Client: My target is a DUF393 domain-containing protein from Sulfobacillus, possibly one domain of a longer chain. Target sequence: MENDSSIVVFYDEDCPACQIAVKQWKGCDEDKQLTFTSCRMPQSQQIVGDKAVDEIHVVRQGTVYSGVAALLEIYRRLPRLRYILWILLVARALGLADPLYRWFAKNRMVLGQLVK
My starting binder is an antibody Fv, a heavy-chain and a light-chain variable domain. Starting design: VH: EVQLVESGPALVKPTQTLTLTCSFSGFSLTKSGVLISWIRQPPGKALEWLALIDVTTNNKYITYSSSLKTRLTISKDTSKSQVVLTMTNMDPVDTATYYCAREEVDRDNYAWYLGLWGRGTLVTVSS VL: QPVLTQPPSASGTPGQRVTISCSGSSSIDIYHYVSWYQQVPGTAPKLLIYGSSYRPSGVPDRFSGSKSATSASLAISGLQSEDEADYYCAALLGSPNGVVVFGGGTKLTVL
How does it sit on the target?

Consultant: Residues are numbered sequentially along each chain, not by an antibody scheme. In the model, heavy-chain Leu35, Leu52 and Tyr61 pack around the target's Pro42, Gln43, Gln45 and Gln46. The third heavy-chain loop carries Val105 and Arg107 near Ile47, and Tyr110 on Val8. Light-chain His32 meets Thr35 and Thr37, while Leu92 and Asn97 lie on Met41. Structures and outcomes alike are computed, not measured: each effect is read from how a structure prediction model rates one interface against another. Whether any design really binds is unknown.

Client: Take heavy-chain D108E with light-chain Y31D, G51L and Y54V. Asp108 grazes the target's Gln61 and Gly62, Tyr54 grazes Glu2, and the other two touch nothing steadily. Relative to the baseline, would these be expected to raise or lower binding?

Consultant: Neither; predicted binding stays about the same, so the baseline is unchanged. Glu108 now packs on Gln61, perhaps because its side chain is longer. Tyr110 also gains contacts with Phe10, Thr37 and Ser44, but Leu35 loses Pro42 and light-chain Asp29 loses its salt bridge with Lys26. Gains and losses may roughly cancel.

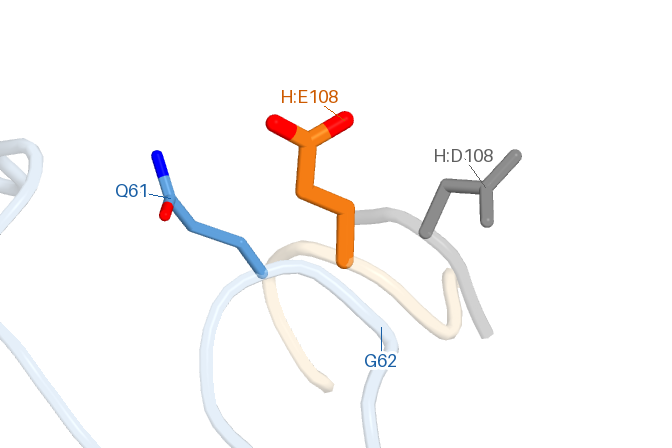
Heavy-chain D108E, with the old side chain in gray, the new one in orange and the target's Gln61 and Gly62 in blue. Here and below, any dashes link polar atoms that lie close in one sampled model; only those that persist from model to model count as bonds in the text.

Client: Next, heavy-chain R107Y with light-chain P96A. Arg107 hydrogen-bonds to the backbone of Gln46 and Ile47 and packs on Ile47; Pro96 has no steady contact. Is this variant expected to hold the target more firmly than the baseline does?

Consultant: No, less firmly, by prediction, and the baseline stands. The model can't place this variant reliably, so there are no new contacts to trust. The two substitutions share the result, and the contacts don't explain it.

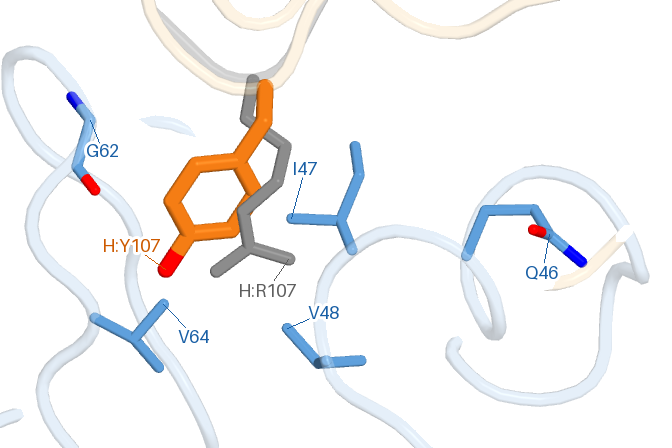
Heavy-chain R107Y, laid onto the earlier design's pose, near the target's Gln46, Ile47, Val48, Gly62 and Val64.

Client: What about heavy-chain R107G with light-chain G98E? Arg107 has the contacts just described, and Gly98 brushes Met41 and Gln43. Would ordering this be expected to give me a better binder?

Consultant: No, a worse binder is expected, so the baseline is kept. Again the predicted pose is too uncertain to read. Glycine has no side chain to replace arginine's contacts, which may contribute, but G98E could be responsible too.

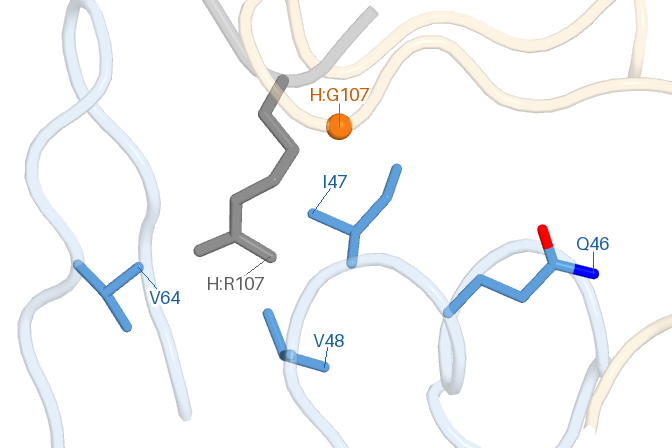
Heavy-chain R107G beside the target's Gln46, Ile47, Val48 and Val64.

Client: Now heavy-chain S32I and V105F with light-chain L92F and N97A. Ser32 touches nothing steadily, Val105 packs on Gln46 and Ile47, Leu92 on Met41 and Gln43, and Asn97 on Met41. Is this variant predicted to out-bind the baseline?

Consultant: No, it is predicted to fall short, and the baseline remains. No dependable placement emerges. Phenylalanine is bulkier than valine or leucine, so crowding is possible, but four substitutions came together and none can be singled out.

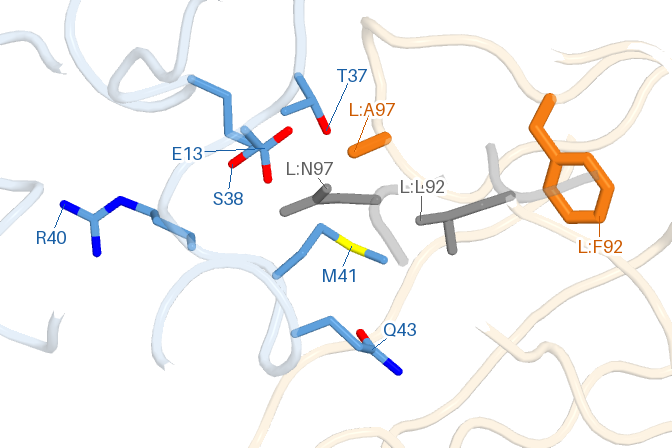
Light-chain N97A and L92F near the target's Glu13, Thr37, Ser38, Arg40, Met41 and Gln43.

Client: Consider heavy-chain E103H with light-chain S53Y. Glu103 hydrogen-bonds to Gln43, and Ser53 skims Met1. Is predicted binding diminished in this variant?

Consultant: Yes, diminished, according to the model; the baseline is retained. The new side chains have no trustworthy position. Tyrosine is much larger than serine and might crowd the area near Met1, but the histidine could equally be at fault.

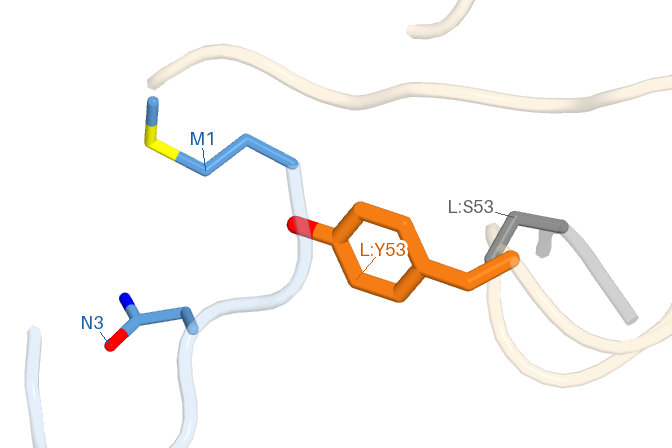
Light-chain S53Y near the target's Met1 and Asn3.

Client: Then heavy-chain Y110F with light-chain P96A. Tyr110 packs on Val8, while Pro96 makes no steady contact. Should I expect predicted binding to rise or fall against the baseline?

Consultant: Rise, most likely: the variant is predicted to be better and becomes the new baseline. Phe110 packs on Val8, Phe10, Thr37, Met41, Gln43, Ser44 and Ile47. Losing tyrosine's polar hydroxyl plausibly suits the nonpolar part of this patch. The backbones of light-chain Gly94 and Gly98 also gain hydrogen bonds, to Ser38 and Gln43. Ala96 itself touches nothing steadily, yet its share of the gain can't be separated.

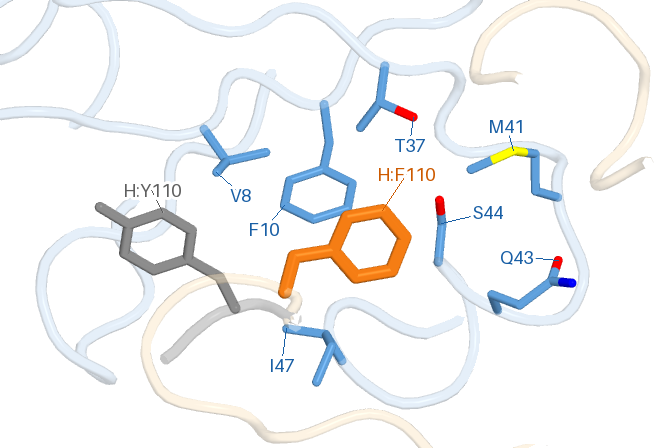
Heavy-chain Y110F among the target's Val8, Phe10, Thr37, Met41, Gln43, Ser44 and Ile47.

Client: One substitution alone: light-chain G94N. Gly94 pairs backbone to backbone with Ser38. Is the variant expected to bind more firmly than the baseline?

Consultant: Yes, more firmly, by prediction, and it is carried forward. Asn94's side chain hydrogen-bonds to the backbone of Phe36 and Ser38. Glycine has no side chain to do that, which likely explains the gain. Here the credit is clear, since nothing else changes.

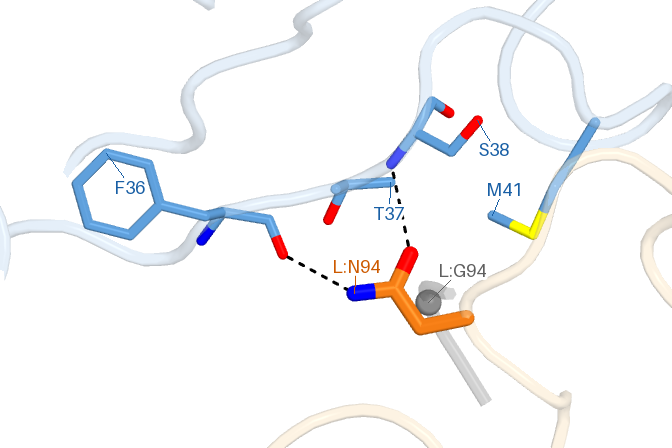
Light-chain G94N beside the target's Phe36, Thr37, Ser38 and Met41.

Client: Would I be expected to get a better binder by ordering heavy-chain Y61V with light-chain S95H, G98H and V100T? Tyr61 packs on Pro42 and Gln45 and hydrogen-bonds to Gln45. Ser95 grazes Glu13, Gly98's backbone bonds to Gln43, and Val100 brushes Gln43.

Consultant: No, a far worse binder is predicted, so the baseline holds. The interface can't be modelled with confidence. Valine lacks both tyrosine's ring and its hydroxyl, a plausible loss at Gln45, but the three light-chain substitutions are also suspects.

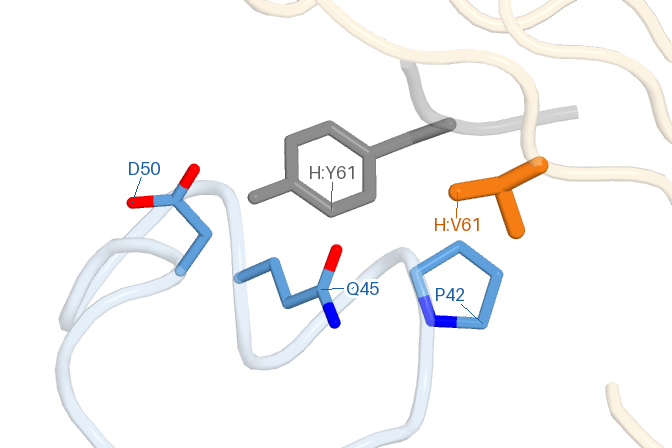
Heavy-chain Y61V near the target's Pro42, Gln45 and Asp50.

Client: Heavy-chain L52A, Y61R and F110Y with light-chain L92V: is that predicted to out-bind the baseline? Leu52 packs on Pro42, Tyr61 holds Pro42 and Gln45, Phe110 fills its broad patch from Val8 to Ile47, and Leu92 covers Met41 and Gln43.

Consultant: No, it is expected to fall far short, and the baseline is untouched. No reliable contacts can be read. All four positions had packed on the target, and alanine and valine offer less nonpolar surface than leucine, so lost packing is a fair inference. The blame can't be divided.

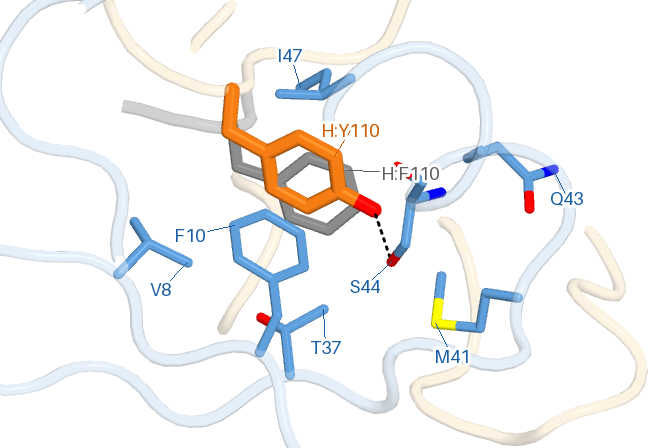
Heavy-chain F110Y among the target's Val8, Phe10, Thr37, Met41, Gln43, Ser44 and Ile47.

Client: Now heavy-chain V34L, D54E and E103D with light-chain N97D. Val34 grazes Gln46, Asp54 hydrogen-bonds to Gln46, Glu103 to Gln43, and Asn97 skims Pro42. Is predicted binding diminished?

Consultant: No, it is predicted to be about the same, and the baseline stays. Leu34 still only grazes Gln46, Glu54 keeps just a light touch there, and Asp103 loses Gln43. Asp97 skims Met41 and Pro42. Asn94 gains a hydrogen bond to Thr37, which may offset the losses.

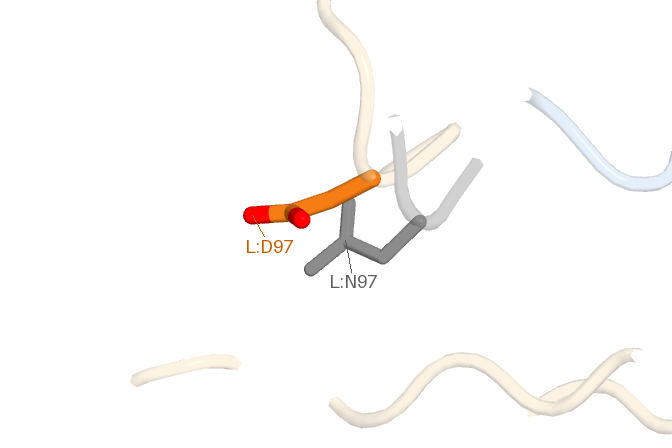
Light-chain N97D, with no target residue close enough to be drawn.

Client: Would heavy-chain L35S with light-chain D29E, L92I and S95I be expected to raise or lower the predicted binding? Leu35 packs on Gln43 and Gln46, Leu92 on Met41 and Gln43, Ser95 brushes Glu13, and Asp29 now has no steady contact.

Consultant: The predictions say lower, and by a large margin; the baseline is kept. The variant has no settled modelled pose. Serine is smaller and more polar than leucine, so weaker packing at position 35 is plausible, though not isolated from the other changes.

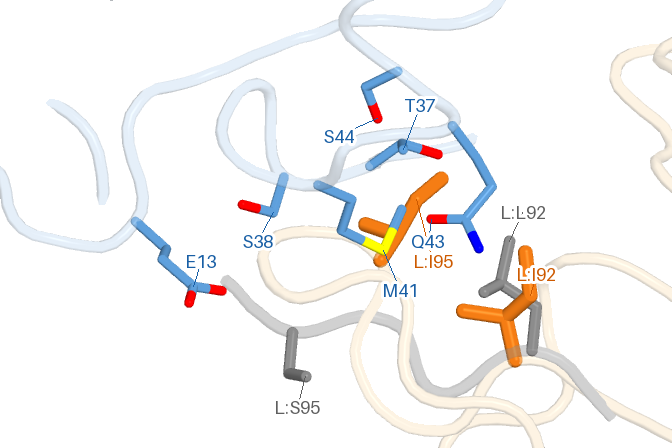
Light-chain S95I and L92I, laid onto the earlier design's pose, near the target's Glu13, Thr37, Ser38, Met41, Gln43 and Ser44.

Client: Try heavy-chain K60R with light-chain N97H, G98E and V100T. Lys60 has no steady contact, Asn97 grazes Pro42, Gly98's backbone bonds to Gln43, and Val100 brushes Gln43. Is the target expected to be held more firmly?

Consultant: No, far less firmly, by prediction, so the baseline is unchanged. The new contacts can't be resolved. Glu98 adds size and charge where glycine has no side chain, which might disturb this baseline's Gln43 contact, but that remains a guess among four substitutions.

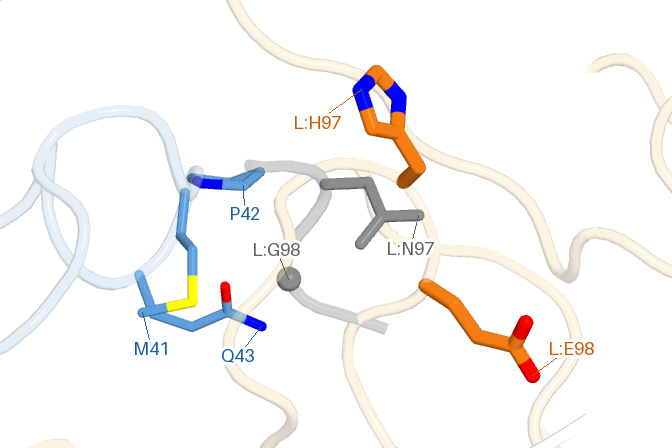
Light-chain N97H and G98E, laid onto the earlier design's pose, near the target's Met41, Pro42 and Gln43.

Client: Is ordering heavy-chain D108E and W112H with light-chain L92D and V100T predicted to give a better binder? Asp108 grazes Gln61 and Gly62, Trp112 and Val100 graze Gln43, and Leu92 packs on Met41 and Gln43.

Consultant: No, a far worse binder is predicted, and the baseline remains. Glu108 does pack on Gln61 and Gly62, with a backbone hydrogen bond to Gly62, and His112 and Leu52 pack on Gln43. But Asp92 and Thr100 hold nothing steadily, and Asn94 loses its bonds to Phe36 and Ser38. A charged aspartate is a poor stand-in for leucine's nonpolar packing, a likely contributor though not an isolated one.

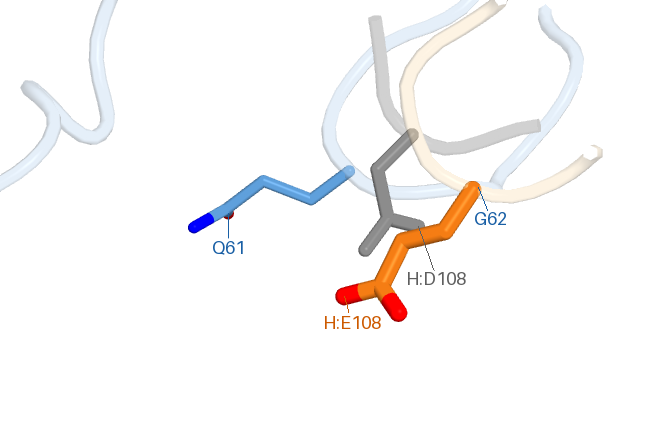
Heavy-chain D108E beside the target's Gln61 and Gly62.

Client: Is heavy-chain D108Y with light-chain L93P predicted to beat the baseline? Asp108 still just grazes Gln61 and Gly62, and Leu93 grazes Met41.

Consultant: Yes, it is predicted to, and it becomes the new baseline. Tyr108 packs on Gln61, and its backbone pairs with Gly62. Trp112 now packs on Met41 and Gln43, and Asn94's backbone pairs with Ser38. Some packing by Leu35, Leu52 and Val105 is lost. Tyrosine's larger surface probably helps, but Pro93, which still only grazes Met41, shares the credit.

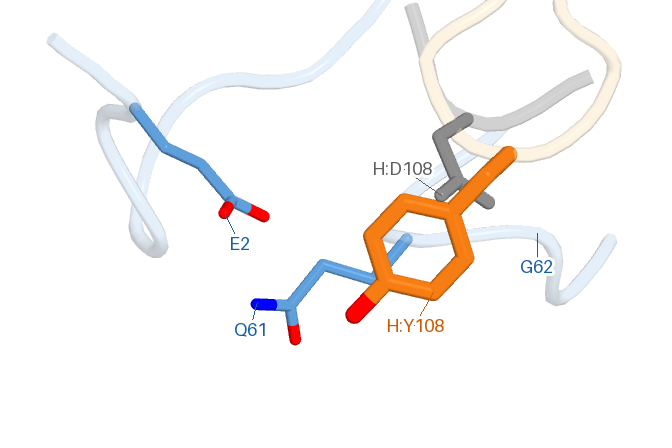
Heavy-chain D108Y near the target's Glu2, Gln61 and Gly62.

Client: Next, heavy-chain N59K, D106T and R107Y with light-chain G98E. Arg107 hydrogen-bonds to the backbone of Gln46 and packs on Ile47; the other three have no steady contact. Is predicted binding diminished?

Consultant: No; it is predicted to be enhanced, and all four substitutions are carried forward. Tyr107 packs on Ile47, Gly62 and Val64, and Thr106 grazes Ile47. Leu35, Leu52 and Val105 regain packing on Gln46, Pro42 and Gln43, while Trp112 loses Met41 and light-chain Tyr33 loses Thr35. An aromatic ring plausibly suits nonpolar Ile47 and Val64. R107Y did poorly in an earlier setting, so its value seems to depend on its surroundings. Lys59 and Glu98 touch nothing steadily.

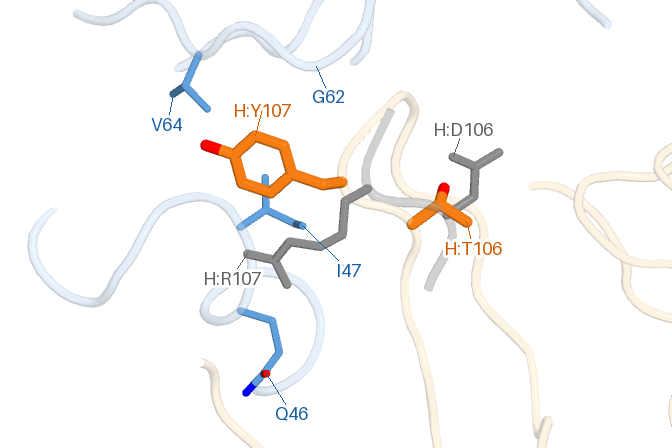
Heavy-chain R107Y and D106T near the target's Gln46, Ile47, Gly62 and Val64.

Client: So which design is best overall?

Consultant: This last variant, predicted to be far better than the start. It carries heavy-chain N59K, D106T, R107Y, D108Y and Y110F, and light-chain L93P, G94N, P96A and G98E. Final design: VH: EVQLVESGPALVKPTQTLTLTCSFSGFSLTKSGVLISWIRQPPGKALEWLALIDVTTNKKYITYSSSLKTRLTISKDTSKSQVVLTMTNMDPVDTATYYCAREEVTYYNFAWYLGLWGRGTLVTVSS VL: QPVLTQPPSASGTPGQRVTISCSGSSSIDIYHYVSWYQQVPGTAPKLLIYGSSYRPSGVPDRFSGSKSATSASLAISGLQSEDEADYYCAALPNSANEVVVFGGGTKLTVL

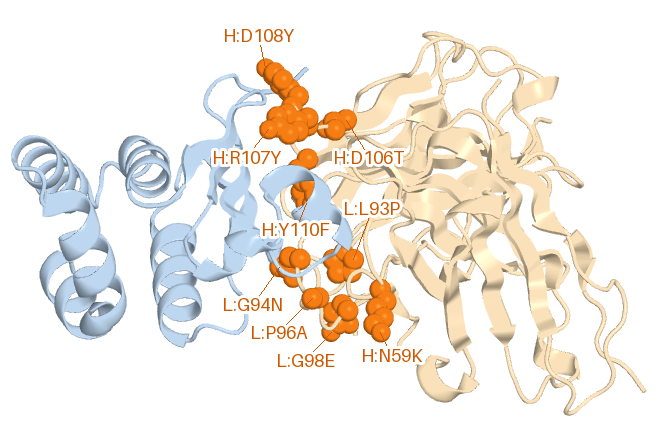
The whole final complex, with the target in pale blue, the binder in pale orange and the side chains that differ from the start as orange spheres.

Client: What does this target want from a binder?

Consultant: The predictions favor a nonpolar aromatic at heavy-chain 110, where phenylalanine fills the patch around Val8, Phe10 and Ile47. Tyrosines at 107 and 108 extend that contact to Val64 and Gln61, though 107 depends on context. Leucines at heavy-chain 35 and 52, and Tyr61, are best kept against Pro42, Gln43, Gln45 and Gln46: every variant changing them is predicted to be far worse, though never tested alone.

On the light chain, Asn94 is the clearest lesson: a small polar side chain that reaches the target's backbone near Ser38. Leu92 is worth keeping on Met41 and Gln43, since variants with phenylalanine, valine, isoleucine or aspartate there are all predicted to do worse, always alongside other changes. Val100 deserves similar caution with threonine. At heavy-chain 103, aspartate appears in a predicted tie and histidine in a predicted loss, so an acid looks safer. Glu98 appears in both losing and winning variants, so it supports no firm rule.